Changes to a minibinder against LolA

The target is the outer membrane lipoprotein carrier protein LolA from Bacteroidota.

Target sequence: MKNILLILFLSCVANTYSQEAKALLNKVAETTQAYDNIYIEFSHKLDNQAANLHQETTGDVTMQGDLYRFNYMGLERLFDGALMYDIIHEDQEVAISKPRRNNDEIITPSNILSFYEDGFTYEMDIVQKVNGRTIQFVKLTPMNSEVELKYVHVGVELKTNHLYKVIQTGLDDTVTTITVTKLLTNQTVSEQIFTFDRAQFEKDGYYITETK

Starting binder: SYREELRAAFREAYEEGNRRRFVRLFLDAIRRYQDSEEGRKELEAIFRFLMREFGARFFLFPYLFEYREFRELREE

Backbone model:
């Protein structure tokens, strides 16, 4: 009887701890979505020394309501509320299209976390101090053996509930790290940030195509 | 050409439900192109293809996707 009560107690504590970790990540998504606008700079790093894999890239995104401007890997994607504009400055090309997906045309703090909502266990992990900031990590472990991940670590700044970092460790030991390097909220933002100036792009010699 | 072959391979792996092959194709492309300016342009082209064909998550998070989820997003 005493051993059964101890097992039940430890299971109850573990369940409460897992619920706390999941609640923290939900709070990140809620906090991010509540701002009038948000500007993010991020880095993406992919590393596996044994497999000779290394890549490091950076990007940014500005979001206000449904509107956004996203820059990464030589693509600028702009959504003006009706159409997407894929701008490739290096090639002087613009592709205009309608959004095809409800919540996957860009990467945001909210939709990154949605990738882990199902099929993972959640647990509070270490706390890290970074330049006076307190970062709480949450460890996510896949329940499904078909997922090619060992685990994911998500770092959250506790004072703000802002996403700080996502670290994916693959079964092959490839580590993929996304770090939020700058985050601004509720800034004064010109409507022109979310507007495609067709006349100026035509004047500058861009090749513009429209896809249905 | 190699670009057309790679794009076809990504589509084939997706249609077959072969997540491991999809990830291998992605990692092999990174390894192939990670060390040069011309390689950077190829990776950017792969990024645009994946983003247009499958959605924003698949370049940054190649390990996470159920095959059914890929197909549903693409068919919309």
């Amino acid at each position: 009887m005493k051993n059964i009560l101890l097992i039940l107690f430890l299971s109850c504590v573990a369940n409460t701890y897992s619920q706390e970790a999941k609640a923290l990540l939900n709070k990140v998504a809620e906090t991010t979505q509540a701002y009038d606008n948000i500007y993010i700079e991020f880095s993406h790093k992919l590393d596996n020394q044994a497999a000779n894999l290394h890549q490091e890239t950076t990007g940014d995104v500005t979001m206000q309501g449904d509107l956004y401007r996203f820059n990464y890997m030589g693509l600028e994607r702009l959504f003006d509320g009706a159409l997407m504009y894929d701008i490739i400055h290096e090639d002087q090309e613009v592709a205009i299209s309608k959004p095809r997906r409800n919540n996957d045309e860009i990467i945001t703090p909210s939709n990154i976390l949605s990738f882990y909502e199902d099929g993972f266990t959640y647990e509070m992990d270490i706390v890290q101090k970074v330049n006076g900031r307190t970062i709480q990590f949450v460890k996510l472990t896949p329940m499904n053996s078909e997922v090619e991940l060992k685990y994911v670590h998500v770092g959250v700044e506790l004072k703000t509930n802002h996403l700080y970092k996502v670290i994916q460790t693959g079964l092959d030991d490839t580590v993929t790290t996304i770090t939020v390097t700058k985050l601004l909220t509720n800034q004064t933002v010109s409507e022109q940030i979310f507007t495609f100036d067709r006349a100026q792009f035509e004047k500058d010699g861009y090749y513009i195509t429209e896809t249905k | 050409s190699y670009r057309e072959e790679l794009r076809a391979a990504f589509r084939e792996a997706y249609e077959e439900g072969n997540r491991r092959r999809f990830v291998r194709l992605f990692l092999d492309a990174i390894r192939r192109y990670q060390d040069s300016e011309e390689g950077r342009k190829e990776l950017e082209a792969i990024f645009r293809f994946l983003m247009r064909e499958f959605g924003a998550r698949f370049f940054l998070f190649p390990y996470l996707f159920e095959y059914r989820e890929f197909r549903e997003l693409r068919e919309e």

All structures and binding effects here are computed rather than measured, and may be mistaken.

1. Arg48Val/Glu53Leu/Ala56Gly/Phe61Leu is made on the starting binder, our current lead. Arg48 touches the target's Ile88, Glu53 its Arg101, Ala56 its Ile106 and Ile107, and Phe61 its Ile112, Gln168 and Ile178. The variant is a large predicted loss for binding and is dropped. The pose shifts, Gly56 only grazes the target, and Leu61 meets its His44 instead. Lost hydrophobic burial is a plausible cause.

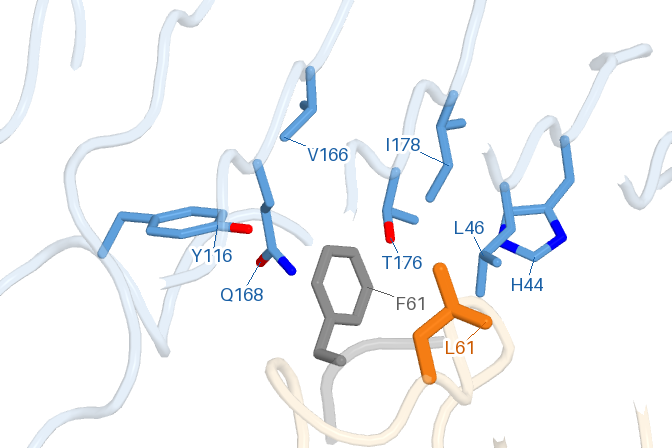
Phe61Leu near the target's His44, Gln168 and Ile178, with the old side chain gray, the new one orange and target residues blue. Dashes in these pictures mark polar contacts in a single prediction; the text follows the consensus of the predictions, so the two can differ.

2. In Arg20Glu/Gln34Ser/Arg52Lys, Arg20 starts at the interface's edge, Gln34 hydrogen-bonds to the target's Asn52 and His54, and Arg52 pairs with its Asp86. This binder is predicted to bind far more loosely than the current lead. Ser34 loses those hydrogen bonds and Lys52 the salt bridge, suggesting that the original polar groups' reach and shape matter.

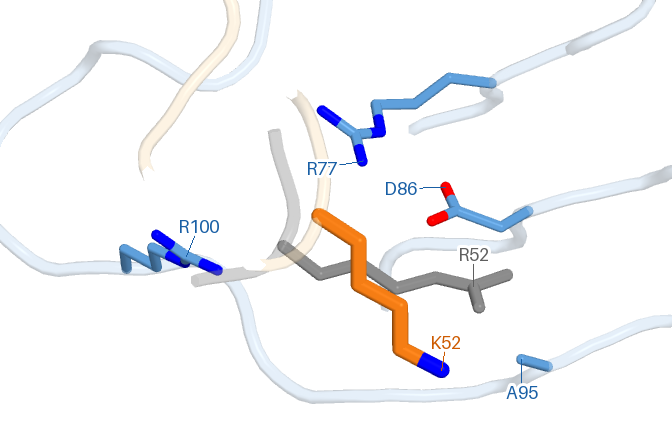
Arg52Lys beside the target's Arg77, Asp86 and Arg100.

3. Gly55Arg/Ala56Trp/Leu60Asn/Leu64Met changes the lightly engaged Gly55, Ala56 again, Leu60 (against the target's His44, Tyr72 and Ile107) and Leu64 (against its Phe115 and Tyr116). Should it be adopted, the target is expected to be held more weakly. In a shifted pose, Arg55 pairs with the target's Glu105, but Trp56 hardly engages and Asn60 has no steady contact. A polar amide probably suits Leu60's greasy site poorly.

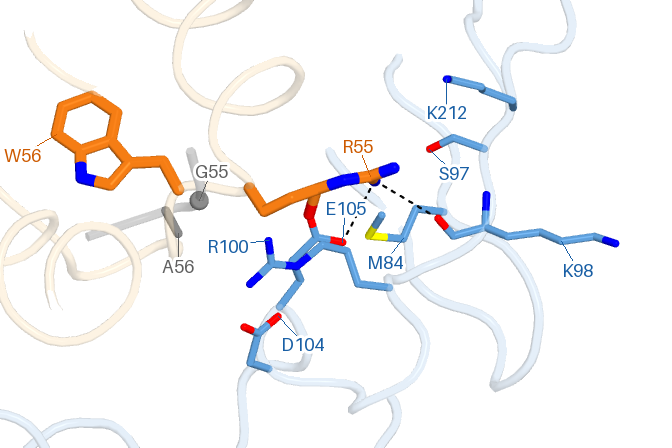
Gly55Arg and Ala56Trp near the target's Arg100, Asp104 and Glu105.

4. Next is Arg31Met/Arg48Lys/Phe54Ile/Phe59Tyr. Arg31 hydrogen-bonds to the target's Ala51 backbone, Arg48 touches its Ile88, Phe54 is peripheral, and Phe59 lies against its Tyr72 and Met73. Predicted affinity is lower than the current lead's. Met31 cannot supply that hydrogen bond, and Tyr59 keeps Tyr72 but loses Met73; either could contribute.

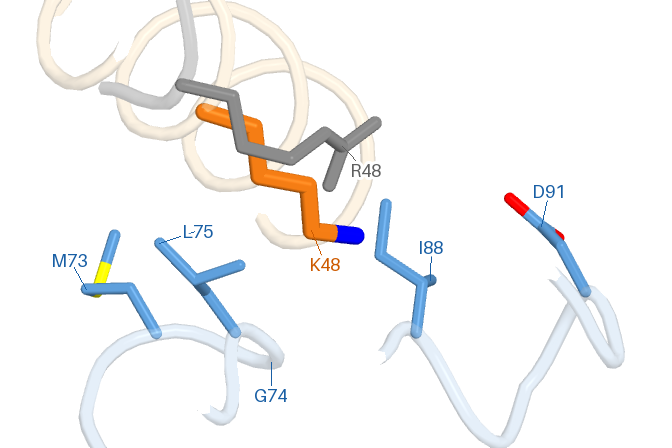
Arg48Lys beside the target's Gly74, Leu75 and Ile88.

5. Asp28Glu/Gln34Arg/Ala56Ile/Leu64Val alters Asp28, which has no steady partner, and revisits Gln34 (at the target's His54), Ala56 (at its Ile107) and Leu64 (at its Phe115). This form is modelled to perform far worse than the current lead. Ile56 gains contacts and Val64 keeps its partners, but Arg34 loses His54. As with serine, that loss may matter, though neither variant isolates it.

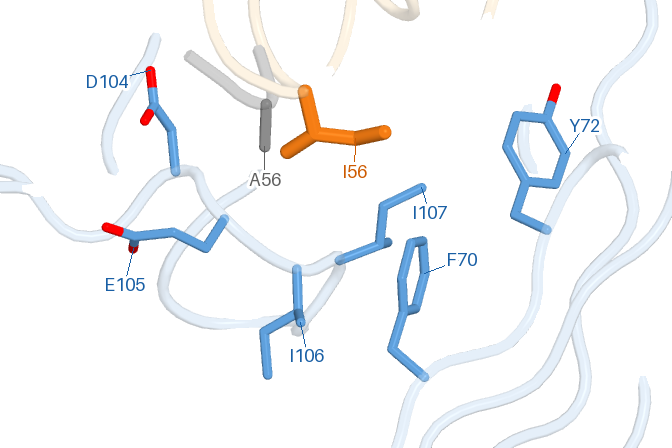
Ala56Ile beside the target's Asp104, Glu105, Ile106 and Ile107.

6. In Arg31Lys/Phe54Tyr/Tyr63Trp, Arg31 starts against the target's Ala51 and Leu53, Phe54 is peripheral, and Tyr63 touches the target's Glu148 and Leu149 and hydrogen-bonds to its Asp172. The variant is predicted to be binding-neutral and is not kept. Lys31 reproduces arginine's contacts and Trp63 retains the packing, so the lost Asp172 bond seems dispensable here.

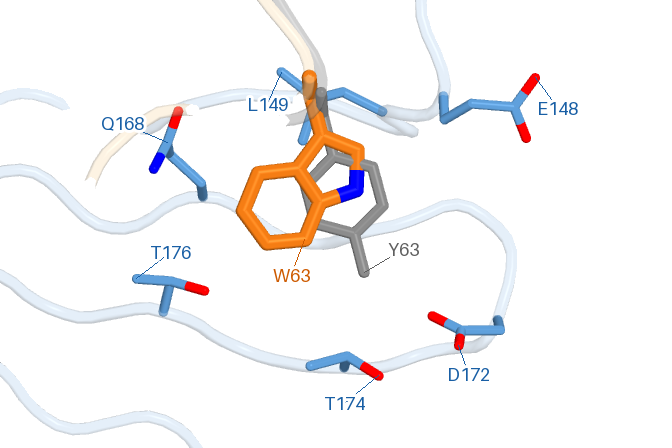
Tyr63Trp beside the target's Glu148, Leu149 and Asp172.

7. Arg19Lys/Met51Arg/Arg57Lys involves Arg19, bonded to the target's Glu146 backbone, Met51, resting on its Phe70 and Leu75, and Arg57, paired with its Asp104. The binder is computed to bind far more loosely than the current lead. No reliable pose emerges, so contacts cannot explain this, but putting a charge into Met51's hydrophobic site is a reasonable suspect.

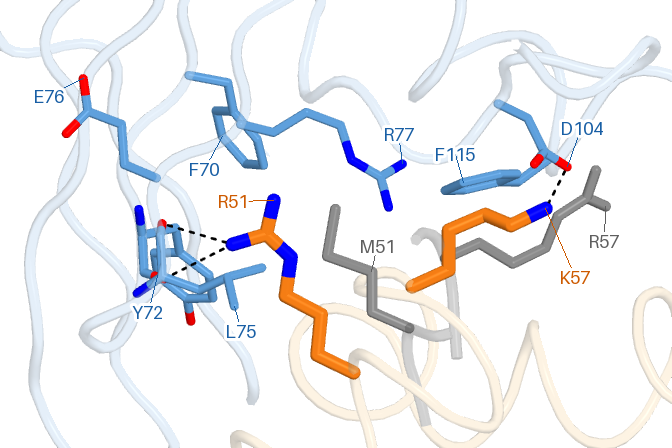
Met51Arg and Arg57Lys with the target's Phe70, Leu75, Asp104 and Phe115.

8. Arg19Lys/Arg20Tyr/Phe47Met changes Arg19 and Arg20, near the target's Glu146 and Glu148, and Phe47 in helix 3, which contacts its Phe70, Tyr72, Met73 and Leu75. With these changes, the target is predicted to be held more weakly. Lys19 keeps its backbone bond and Tyr20 bonds to Glu148, but Met47 retains only Met73. A flexible chain probably covers this patch less well than a ring.

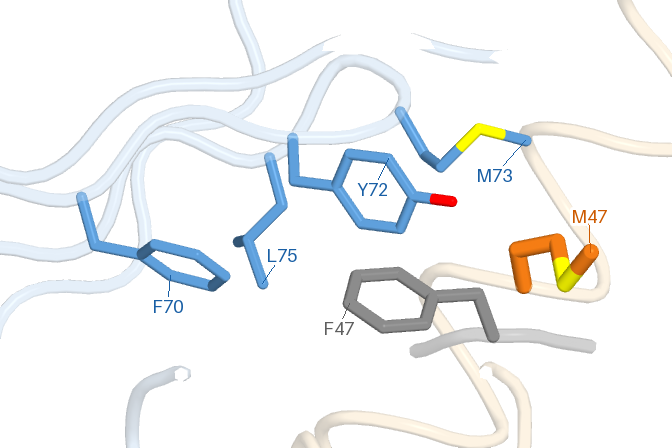
Phe47Met beside the target's Phe70, Tyr72, Met73 and Leu75.

9. Arg20Lys/Phe47Leu/Glu53Asn returns to peripheral Arg20, well-packed Phe47, and Glu53, whose backbone bonds to the target's Arg101. Computed affinity is lower than the current lead's. Lys20 gains a salt bridge to the target's Glu148, yet Leu47, like methionine, touches only its Met73. This again suggests that position 47 prefers an aromatic ring.

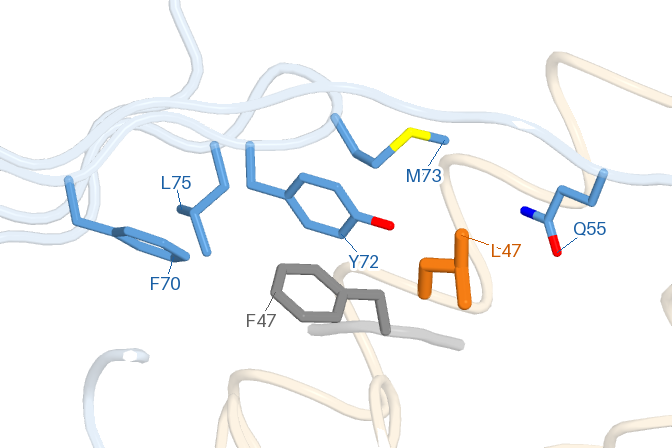
Phe47Leu beside the target's Phe70, Tyr72, Met73 and Leu75.

10. In Val23Arg/Ile30Val/Phe54Tyr/Phe65Tyr, Val23 and Phe65 start without steady partners, Ile30 touches the target's Leu53 and Gln55, and Phe54 is peripheral. This form is predicted to perform better than the current lead and replaces it. The pose shifts: Arg23 forms salt bridges with the target's Glu148 and Asp172, Tyr65 reaches its Phe115 and Tyr116, and Val30 keeps Leu53. Charge complementarity and added aromatic packing could both help.

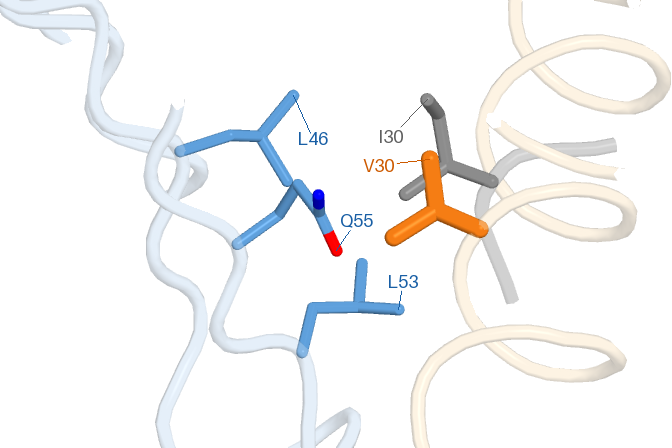
Ile30Val beside the target's Leu46, Leu53 and Gln55.

11. Glu44Ala/Phe47Tyr/Phe59Val builds on that design. Glu44 touches the target's Met73 near its like-charged Glu90, Phe47 now meets its Gln55, Thr57 and Met73, and Phe59 spans a broad patch including its Phe42, Phe70 and Tyr72. The variant is a predicted gain for binding and becomes the current lead. Ala44 keeps Met73 without the repulsion, while Tyr47 hydrogen-bonds to Gln55 and touches Tyr72. These may outweigh the shrinkage at Val59, which retains only Tyr72.

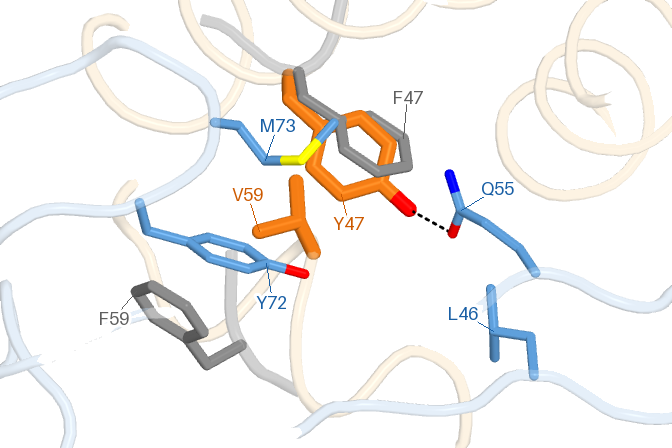
Phe59Val and Phe47Tyr near the target's Gln55, Tyr72 and Met73, with the old binder laid onto the new pose.

12. In Arg23Glu/Leu60Val/Glu69Arg, Arg23 starts paired with the target's Glu148, Leu60 touches its His44, Tyr72 and Ile107, and Glu69 brushes its Ser114 and Phe115. This binder is expected to bind more loosely than the current lead. Glu23 faces the target's Glu148 and Asp172, turning attraction into likely repulsion, and Val60 trades Tyr72 for its Ile178.

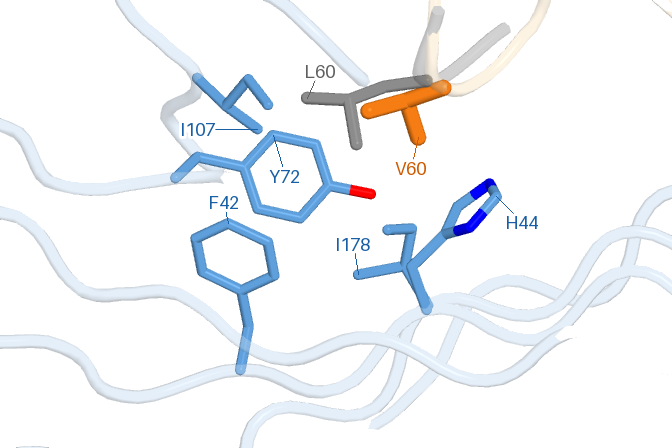
Leu60Val among the target's His44, Tyr72, Ile107 and Ile178.

13. Arg23Glu/Tyr47Arg/Arg48Pro/Arg52Trp replaces Tyr47, bonded to the target's Gln55, and the arginines paired with its Glu148, Glu90 and Glu93, respectively. Should it be adopted, the predicted hold on the target is far weaker. There is no trustworthy pose to inspect. Removing those salt bridges and the ring could be costly, and proline may distort helix 3.

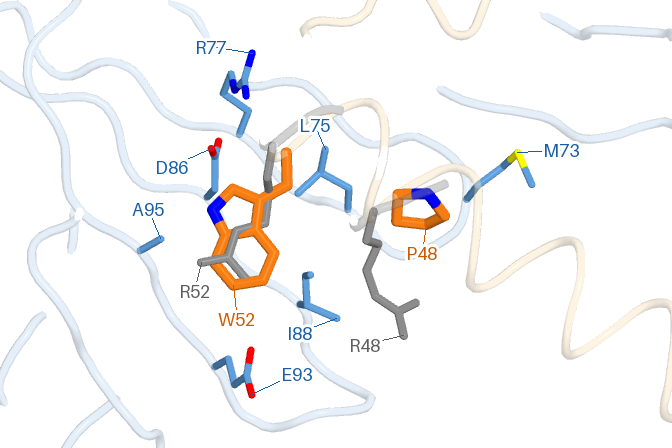
Arg52Trp and Arg48Pro near the target's Leu75, Ile88 and Glu93.

14. In Arg20Leu/Tyr67Trp/Leu73Phe, Arg20 starts paired with the target's Glu148, Tyr67 touches its Phe115, and Leu73 has no steady partner. Predicted affinity is similar to that of the current lead, which stays. Leu20 still touches Glu148, while neither Trp67 nor Phe73 engages. The lost contacts appear expendable, perhaps partly because Arg23 already serves that acidic site.

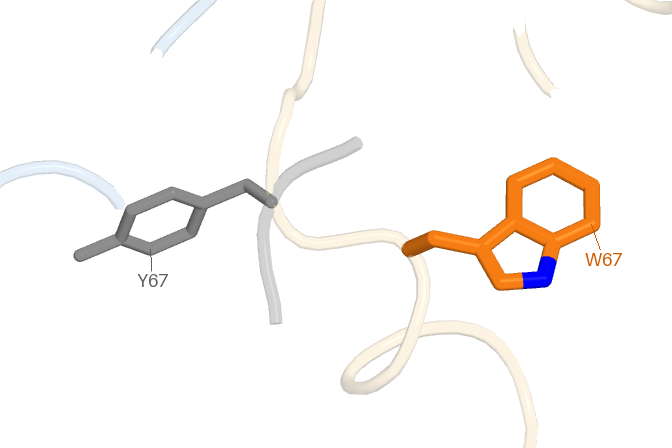
Tyr67Trp with the old binder laid onto the new pose and no target residue close enough to draw.

15. Phe26Tyr/Ala44Gln/Pro62Asn changes Phe26, against the target's Leu46, Ala44, against its Met73, and Pro62, which skims its Leu46 and Thr176. This form is predicted to perform worse than the current lead. Gln44 keeps Met73, but Tyr26 only grazes Leu46 and Asn62 loses touch. Looser hydrophobic packing may contribute, as may losing proline's restraint on the loop.

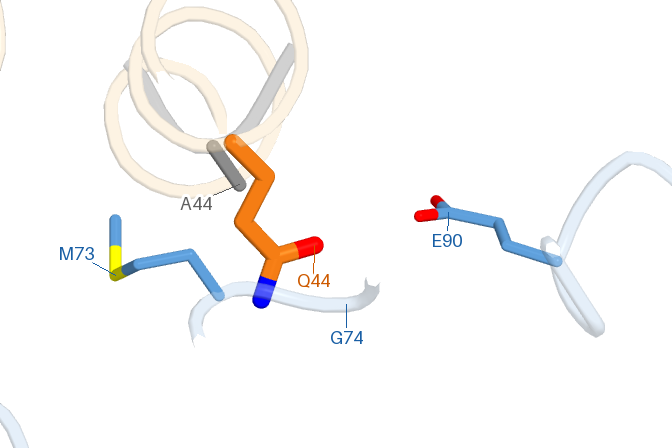
Ala44Gln beside the target's Met73, Gly74 and Glu90.

The best predicted design is variant 11, carrying Val23Arg/Ile30Val/Glu44Ala/Phe47Tyr/Phe54Tyr/Phe59Val/Phe65Tyr relative to the start.

Final binder: SYREELRAAFREAYEEGNRRRFRRLFLDAVRRYQDSEEGRKELAAIYRFLMREYGARFVLFPYLYEYREFRELREE

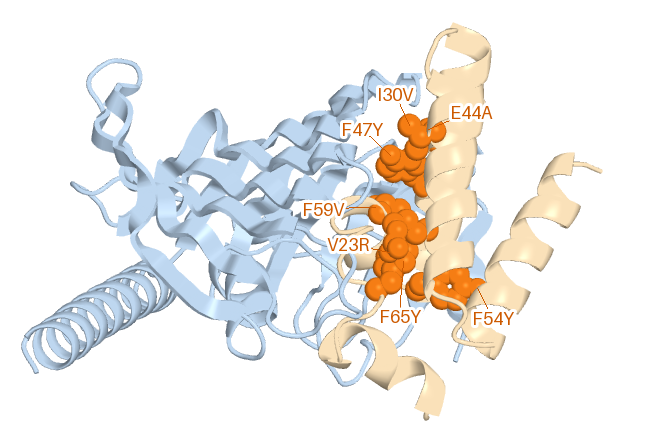
The final complex, with the target pale blue, the binder pale orange and side chains that differ from the start as orange spheres.

Since changes always came in groups, individual preferences remain inferences. The predictions favor a hydrophobic center: an aromatic residue at binder position 47, Met51 and Leu60 around the target's Tyr72, Phe61 and Leu64 at its Phe115, and Phe26 against its Leu46. Alanine suits binder positions 44 and 56, and valine is tolerated at 59. Around this center, they favor Gln34 bonding to the target's Asn52 and His54, and arginines at binder positions 23, 48, 52 and 57 facing its Glu148, Glu90, Glu93 and Asp104. They argue against acids at binder positions 23 and 44, charged or polar replacements at 51 and 60, losing the ring at 47, and proline within helix 3.